Designing an antibody Fv against a DUF1905 protein

The target is a DUF1905 domain-containing protein from Paenibacillaceae: MKIYRYKAEILKHDSMDAAYVTFPYSVEEEFSTKGQVKVKAIFDNTVEYRGSLANMGIGYHCLGITKKIRELIGKQPGDEISVEIQADNEPRIVDIPSDLEIQLQSHELTEVFSRLSYTKRKEYVEAVTSAKKPETRNNRITKVINDLK

The starting Fv, numbered sequentially along each chain: VH: DVQLQESGPSLVKPSQTLSLTCSVTGDSINLKAWSWIRKFPGNRLEYMGYVFLGGYTNYNPSLKSRISITRDTSKNQYYLDLNSVTTEDTATYYCANGAFDYWGQGTLVTVSA VL: DIVLTQSPATLSVTPGNSVSLSCRASQSVGQLLHWYQQKSHESPRLLIKFAKTRESGIPSRFSGSGSGTDFTLSINSVETEDFGMYFCQQQLSKPFTFGGGTKLEIK

Modelled complex:
Amino acid sequence: MKIYRYKAEILKHDSMDAAYVTFPYSVEEEFSTKGQVKVKAIFDNTVEYRGSLANMGIGYHCLGITKKIRELIGKQPGDEISVEIQADNEPRIVDIPSDLEIQLQSHELTEVFSRLSYTKRKEYVEAVTSAKKPETRNNRITKVINDLK
Amino acid sequence: DVQLQESGPSLVKPSQTLSLTCSVTGDSINLKAWSWIRKFPGNRLEYMGYVFLGGYTNYNPSLKSRISITRDTSKNQYYLDLNSVTTEDTATYYCANGAFDYWGQGTLVTVSA
Amino acid sequence: DIVLTQSPATLSVTPGNSVSLSCRASQSVGQLLHWYQQKSHESPRLLIKFAKTRESGIPSRFSGSGSGTDFTLSINSVETEDFGMYFCQQQLSKPFTFGGGTKLEIK
């Protein structure tokens, strides 16, 4: 329900290729927990992201920004971005297209696929569903099967 | 209960390296960030940097060419090395956890010829 | 770097009176602004985190307010044990920075 809007610098640790933005409010006060909070974010009013606010022992919570998301935003550590964050109360369900599901079942990989993170399951499904040609789609399904073997 | 204690020399000569140890009890240093802060004569506080999970660091840019913060998880200690000190590095040095709710007692380090 | 400007530099007060200490940030820090007390010969002590949340064990006479660039630490009915230095700190942008401090002293 509550939406947090602010500007933040994209930060990283000196020796690590991992980026984040700081959440400038108390997670304990805002969400009644000291732990992780699943959130939906919008960067620069255009790039959507589902992640978690995490506290790694630094006294505040951060939202990690993957390399893929930084590439979509077109920004790097040191740059300022507009951040919109809200709690993510939606179930993290990924609808599996029937052709991919049939292949997972036939290779006995349905349980393996179901144990993948939401992010990884979504990436596989989107790689399959974004294909415009049938042979490209089948090749991407084959790649999913081979990655999980 | 978490406790932090600084140790090291109280006097260092100019151009030498200032080396301090923070010993931590009551918590493991492995999964958290651990900081060094100093207080100059005149009550000015300066954040120096931290060491973090995996040994990654974050340094104040003004110190980046001279500072090293390292850790030894088997001893539950972390360390400050500040190279090429001058009299302007005379300060009380504190270790603190990443949330700054636990601080060491502080150790005065004087840089003098 | 984000500069935190505290005012006044020194505040003289008779015990029992109330005071307010100001911290201004050179750019917005949201609520990621903390307040510390440091008495003579002691380490800094966290009083208020995230602009307004009292740390466990801090007396209710201490309160914090503000967001963005303007922050206030209020001490209602100052007690003799409250005299010392007060610092604000931001953690939104690196390097983390402290204000110059306000000395609270007996009038």
């Amino acid at each position: 329900m509550k939406i947090y809007r602010y500007k933040a610098e994209i930060l990283k640790h000196d020796s690590m290729d991992a980026a984040y933005v700081t959440f400038p409010y108390s997670v304990e006060e805002e969400f009644s927990t000291k732990g992780q909070v699943k959130v939906k974010a919008i960067f620069d009013n255009t790039v959507e992201y589902r992640g978690s606010l995490a506290n790694m022992g630094i006294g505040y919570h951060c939202l990690g920004i993957t390399k893929k998301i930084r590439e979509l935003i077109g920004k790097q550590p040191g740059d300022e971005i507009s951040v919109e964050i809200q709690a993510d109360n939606e179930p993290r369900i990924v609808d599996i297209p029937s052709d991919l599901e049939i292949q997972l079942q036939s290779h006995e990989l349905t349980e393996v696929f179901s144990r993948l993170s939401y992010t990884k399951r979504k990436e596989y499904v989107e790689a399959v569903t974004s294909a415009k040609k049938p042979e490209t789609r089948n090749n991407r399904i084959t790649k999913v099967i081979n990655d999980l073997k | 209960d978490v406790q932090l204690q600084e140790s090291g020399p109280s006097l260092v000569k100019p151009s030498q390296t200032l080396s301090l140890t923070c010993s931590v009890t009551g918590d493991s240093i492995n999964l958290k960030a651990w900081s060094w802060i100093r207080k100059f004569p005149g009550n000015r506080l300066e954040y120096m940097g931290y060491v973090f999970l995996g040994g990654y660091t974050n340094y104040n840019p003004s110190l980046k060419s001279r500072i090293s913060i390292t850790r030894d998880t088997s001893k539950n200690q972390y360390y400050l090395d500040l190279n090429s000190v001058t009299t302007e590095d005379t300060a009380t040095y504190y270790c603190a956890n990443g949330a700054f709710d636990y601080w060491g007692q502080g150790t005065l380090v004087t840089v003098s010829a | 770097d984000i500069v935190l400007t505290q005012s006044p530099a020194t505040l003289s007060v008779t015990p029992g009176n109330s005071v307010s200490l100001s911290c201004r940030a050179s750019q917005s820090v949201g609520q990621l602004l903390h307040w510390y007390q440091q008495k003579s010969h002691e380490s800094p002590r966290l009083l208020i985190k995230f602009a307004k949340t009292r740390e466990s064990g801090i007396p209710s006479r201490f309160s914090g307010s503000g967001s963005g660039t303007d922050f206030t630490l209020s001490i209602n009915s100052v007690e003799t044990e409250d005299f010392g230095m007060y610092f604000c700190q931001q953690q939104l942008s690196k390097p983390f920075t402290f204000g110059g401090g306000t000395k609270l002293e007996i009038k």

Every structure and outcome here comes from computer prediction, not laboratory measurement.

Under heavy-chain Ala99Trp, the interface is predicted to become much weaker. Ala99, in CDR-H3, only grazes the target's Gly57, Ile58 and Gly59, and the mutant gives no reliable pose. A large indole ring may simply not fit against this loop. The starting design remains our template, the best design so far.

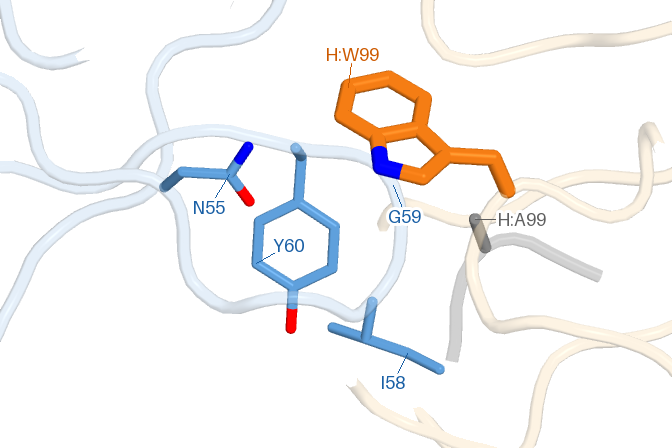
Heavy-chain Ala99Trp near target Ile58, Gly59 and Tyr60, with the old side chain gray, the new one orange and target residues blue. In every panel, a dashed line is a polar contact in that particular model; a bond that most other predictions lack is treated as absent in the text.

With heavy-chain Tyr59Asp, the Fv is predicted to bind about as tightly as the template. This CDR-H2 residue hydrogen-bonds through its backbone to target Asp14, and aspartate keeps that bond, which may explain the tolerance. It also brings a negative charge close to Asp14, and light-chain Phe96 loses contact with target Tyr60, without evident net cost. Tyr59 stays.

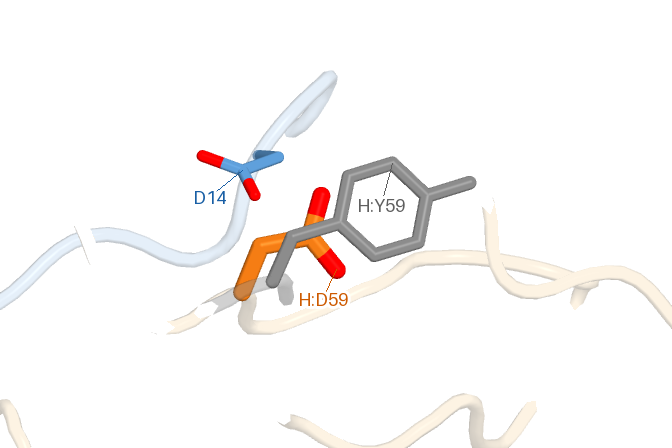
Heavy-chain Tyr59Asp beside target Asp14.

Heavy-chain Asn58Leu together with light-chain Leu32Ile probably makes a far worse binder, by prediction. Asn58, in CDR-H2, merely brushes target His13 and Asp14. Leu32, in CDR-L1, lies against target Pro24 and Tyr60 and shares a backbone hydrogen bond with Pro24. Isoleucine branches closer to the backbone and could disturb that fit, but the mutant has no dependable pose and we cannot separate the mutations. Neither is kept.

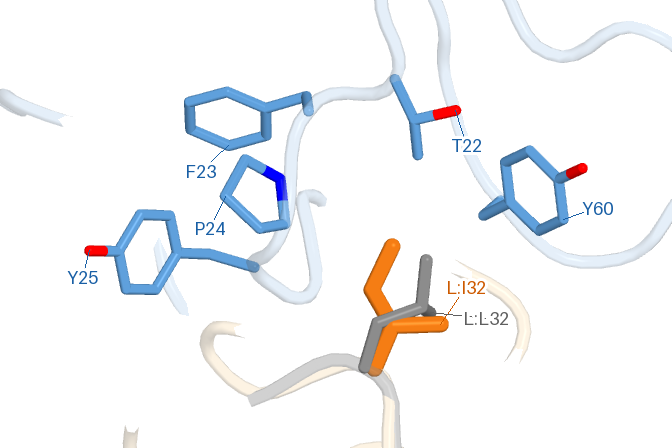
Light-chain Leu32Ile near target Pro24, Tyr25 and Tyr60.

Relative to the template, light-chain Gly30Gln leaves predicted affinity about the same. Glycine at this CDR-L1 position hardly reaches target Pro24. Glutamine rests against Pro24 and Tyr6, and light-chain Phe50 also gains contact with Pro24. Added contact is not automatically a gain: perhaps holding a flexible, polar side chain against these rings costs as much as it returns. The template is unchanged.

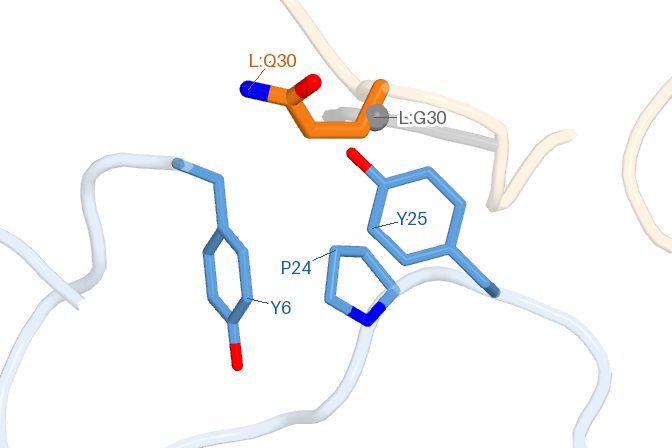
Light-chain Gly30Gln with target Tyr6, Pro24 and Tyr25.

The result for light-chain Gly30Val is greatly improved predicted binding. Where glycine offered almost nothing, valine nestles against target Pro24 and Tyr25. Light-chain Phe50 again reaches Pro24, but it did so with glutamine too, so that alone is an unlikely explanation. The difference plausibly lies in nonpolar contact that extends to Tyr25. This mutant becomes the template.

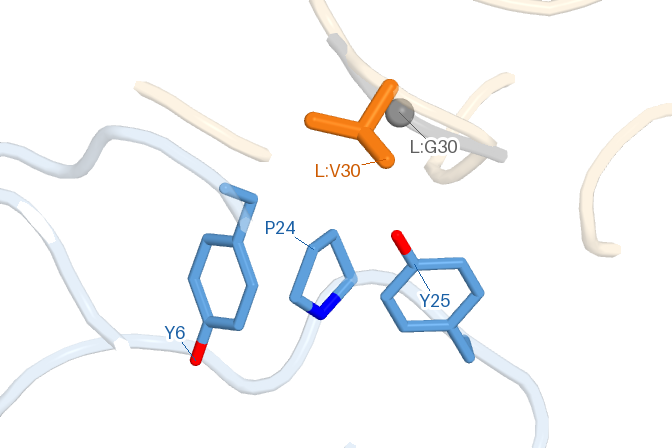
Light-chain Gly30Val with target Tyr6, Pro24 and Tyr25.

According to the model, light-chain Gln91Leu likely diminishes binding. Both the old and new side chains at this CDR-L3 position lean on target Tyr60, so the contacts do not explain the loss. We keep Gln91.

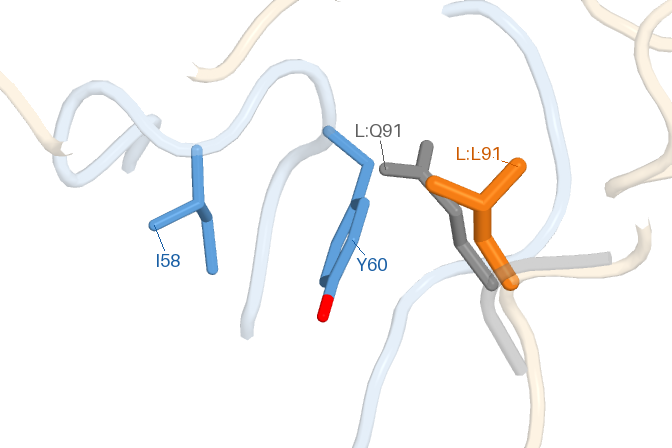
Light-chain Gln91Leu near target Ile58 and Tyr60.

Under heavy-chain Tyr50Ile plus light-chain Val30Leu, the computed interface becomes far weaker. Tyr50, in CDR-H2, sits against target Ile58, which the smaller isoleucine scarcely reaches. Leu30 keeps target Pro24 but gives up Tyr25. The surroundings shift too: light-chain Lys94 gains a salt bridge to target Asp14, while heavy-chain Ala33 and Tyr56 lose target Ile58 and Met16, respectively. Poorer packing at either mutated site could be responsible, and both mutations are dropped.

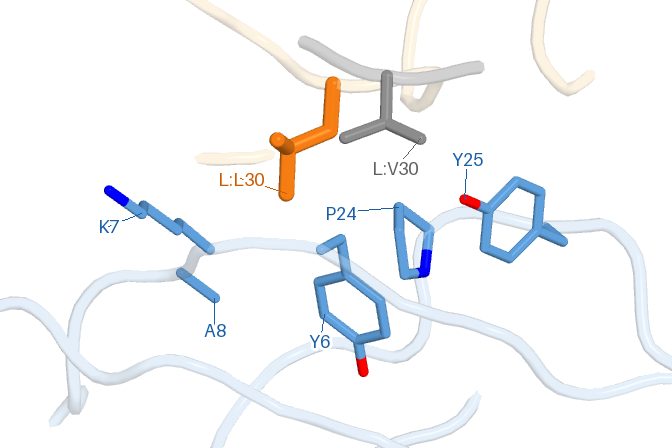
Light-chain Val30Leu near target Tyr6, Pro24 and Tyr25.

With light-chain Leu32Arg, the Fv is expected to bind much more loosely. Arginine retains leucine's contacts with target Pro24 and Tyr60 and adds a hydrogen bond to Thr22. Around it, however, light-chain Gln31 loses its backbone bond to Pro24, Leu92 loses Thr22, and Phe96 loses Tyr60. A long, charged side chain seems to unsettle this largely nonpolar cluster by more than its new bond repays. Leu32 stays.

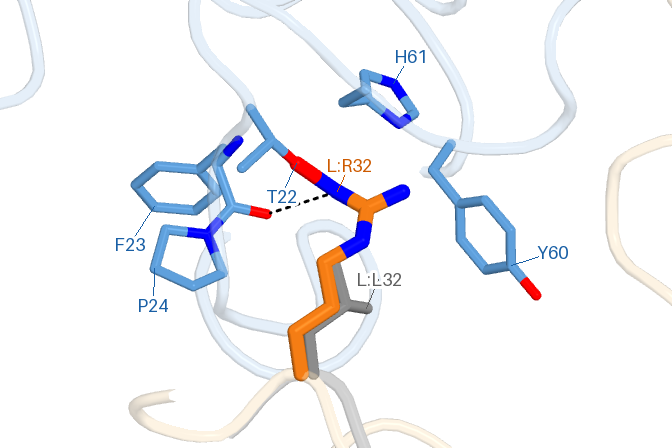
Light-chain Leu32Arg among target Thr22, Pro24 and Tyr60.

Light-chain Leu92Phe probably gives a better binder in the model. Leucine at this CDR-L3 position contacts only target Thr22, whereas phenylalanine spreads across Tyr6, Ala8, Thr22 and Pro24. Its broad, flat ring appears to cover strand surface that leucine left open, and no other contact is lost. We carry it forward alongside Val30.

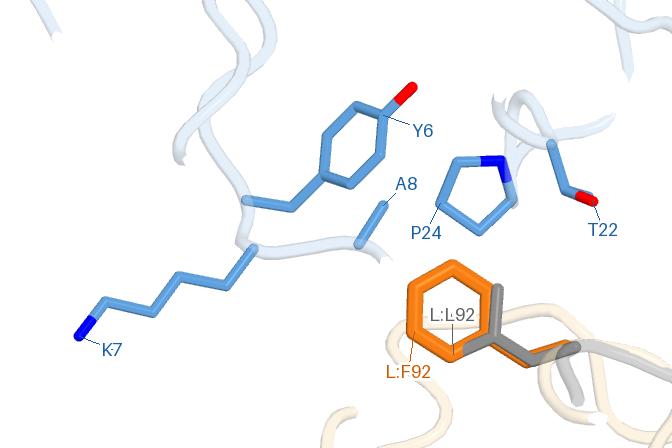
Light-chain Leu92Phe against target Tyr6, Ala8, Thr22 and Pro24.

Measured against this new template, heavy-chain Ala33Gln with light-chain Phe50Ile lowers predicted affinity. In CDR-H1, glutamine contacts target Ile58 just as alanine did. In CDR-L2, isoleucine keeps target Tyr25, Ser26 and Tyr60 but misses Pro24. Light-chain Leu32 also loses its backbone bond to Pro24, and Phe92 and Phe96 lose Thr22 and Tyr60, respectively. A new salt bridge from light-chain Lys52 to target Glu29 evidently does not compensate. The missing ring may matter, though either mutation could be at fault, and neither is retained.

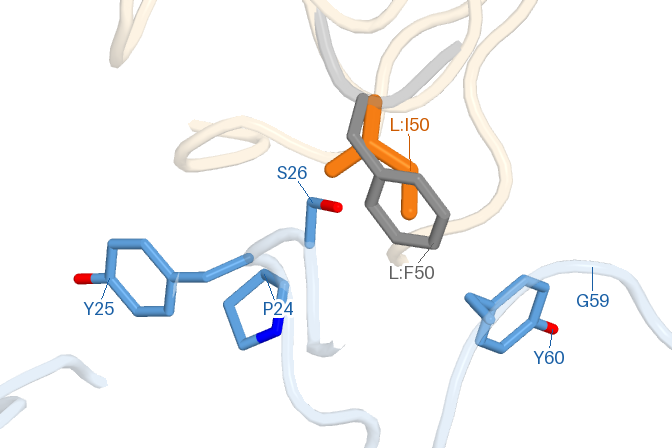
Light-chain Phe50Ile near target Pro24, Tyr25, Ser26 and Tyr60, with the old binder laid onto the new pose.

The result for light-chain Val30Thr with Leu32Tyr is much poorer predicted binding. In the template, Val30 lies against target Tyr6, Pro24 and Tyr25, and Leu32 against Pro24 and Tyr60. The model cannot place the mutant with confidence. Threonine puts a hydroxyl where valine had a methyl, and tyrosine may crowd leucine's site; either could hurt. The template stands.

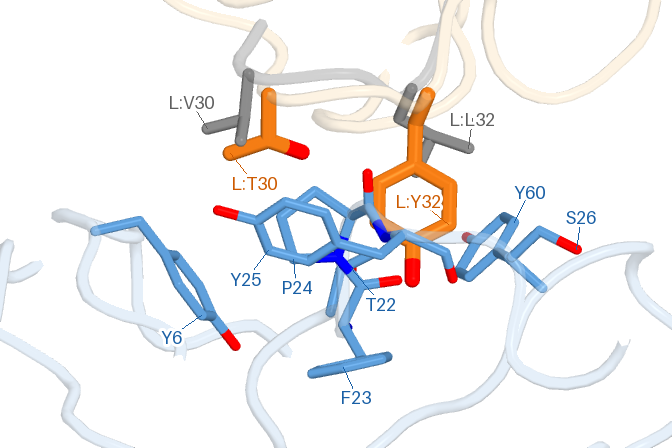
Light-chain Val30Thr and Leu32Tyr near target Tyr6, Pro24, Tyr25 and Tyr60, with the mutant laid onto the earlier design's pose.

According to the model, heavy-chain Asn58Ile likely has little effect on binding. Asparagine only skims target Asp14, while isoleucine settles against His13 for no clear benefit. This tolerance of a nonpolar residue hints that Leu32Ile drove the earlier loss with Asn58Leu, although leucine was never tested here alone. Asn58 stays.

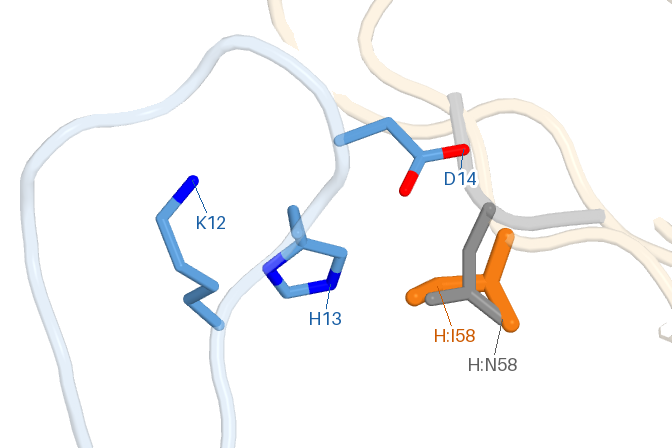
Heavy-chain Asn58Ile beside target His13 and Asp14.

Under heavy-chain Phe52Leu with light-chain Pro95Ala, the interface is predicted to become stronger. In CDR-H2, Phe52 contacts target Met56 in the template, whereas leucine meets His13. Position 95, in CDR-L3, has no stable target contact with either residue. Elsewhere, heavy-chain Thr57 gains a hydrogen bond to target Asp14, light-chain Thr53 comes against Glu29, and light-chain Lys94 loses its bond to Tyr20. Leucine may fit the His13 loop better, or removing proline may relax CDR-L3. We cannot apportion the credit, and both mutations join the template.

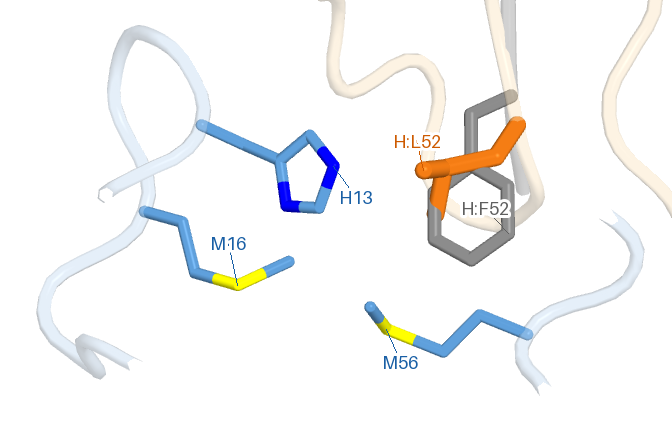
Heavy-chain Phe52Leu near target His13, Met16 and Met56.

With light-chain Val30Tyr, predicted binding is about as tight as the template's. Tyrosine preserves valine's contacts with target Tyr6, Pro24 and Tyr25 and adds a hydrogen bond to the Lys7 backbone. Light-chain Lys94 gains target Leu11, while Thr53 loses Glu29. Position 30 thus has room for a ring, and reaching Tyr25 may matter more than size, since the glutamine and leucine tried here both missed it. Val30 stays.

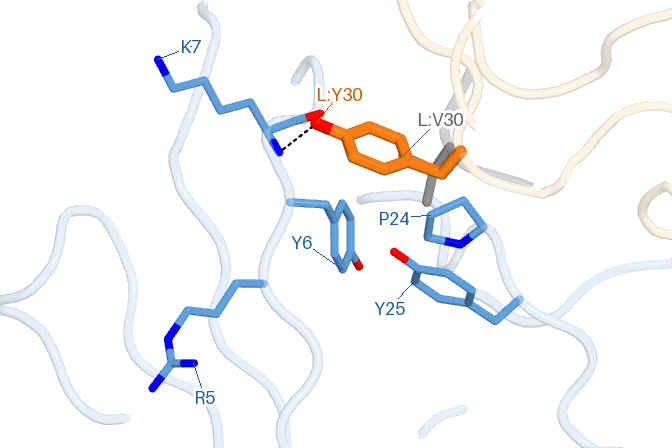
Light-chain Val30Tyr with target Tyr6, Lys7, Pro24 and Tyr25.

The best design overall carries heavy-chain Phe52Leu and light-chain Gly30Val, Leu92Phe and Pro95Ala. It has a confidently modelled interface and is predicted to bind far better than the starting Fv.

Its sequence is: VH: DVQLQESGPSLVKPSQTLSLTCSVTGDSINLKAWSWIRKFPGNRLEYMGYVLLGGYTNYNPSLKSRISITRDTSKNQYYLDLNSVTTEDTATYYCANGAFDYWGQGTLVTVSA VL: DIVLTQSPATLSVTPGNSVSLSCRASQSVVQLLHWYQQKSHESPRLLIKFAKTRESGIPSRFSGSGSGTDFTLSINSVETEDFGMYFCQQQFSKAFTFGGGTKLEIK

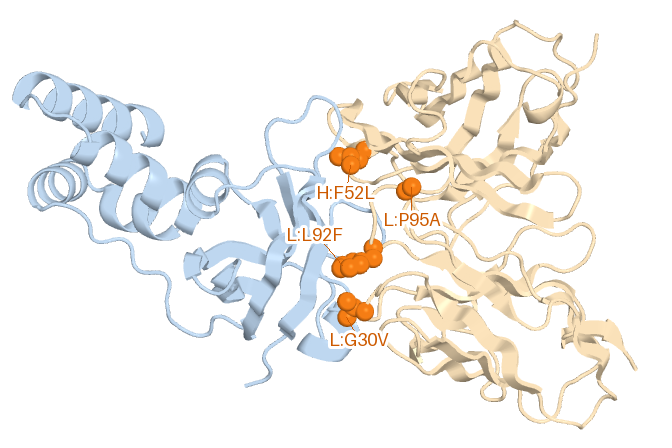
The final complex, with the target pale blue, the binder pale orange and side chains that differ from the start as orange spheres.

For this target, the predictions favor close nonpolar packing around its Pro24, Tyr25 and Tyr60. On the light chain, that means valine or tyrosine at 30, leucine at 32, and a phenylalanine at 92 reaching toward target Tyr6 and Ala8. Preserve the backbone bonds from light-chain 31 and 32 to Pro24, keep Gln91 against Tyr60, and, more tentatively, keep Phe50.

The heavy chain holds the target's His13 to Met16 loop and Gly57 and Ile58, using Ala33, Tyr50, Leu52, Tyr56 and Thr57; Leu52 is supported only in combination with light-chain Ala95. Heavy-chain 58 and 59 tolerate some change. The predictions argue against tryptophan at heavy-chain 99, against replacing light-chain Leu32, especially with arginine, and against buying a hydrogen bond or salt bridge at the expense of existing packing.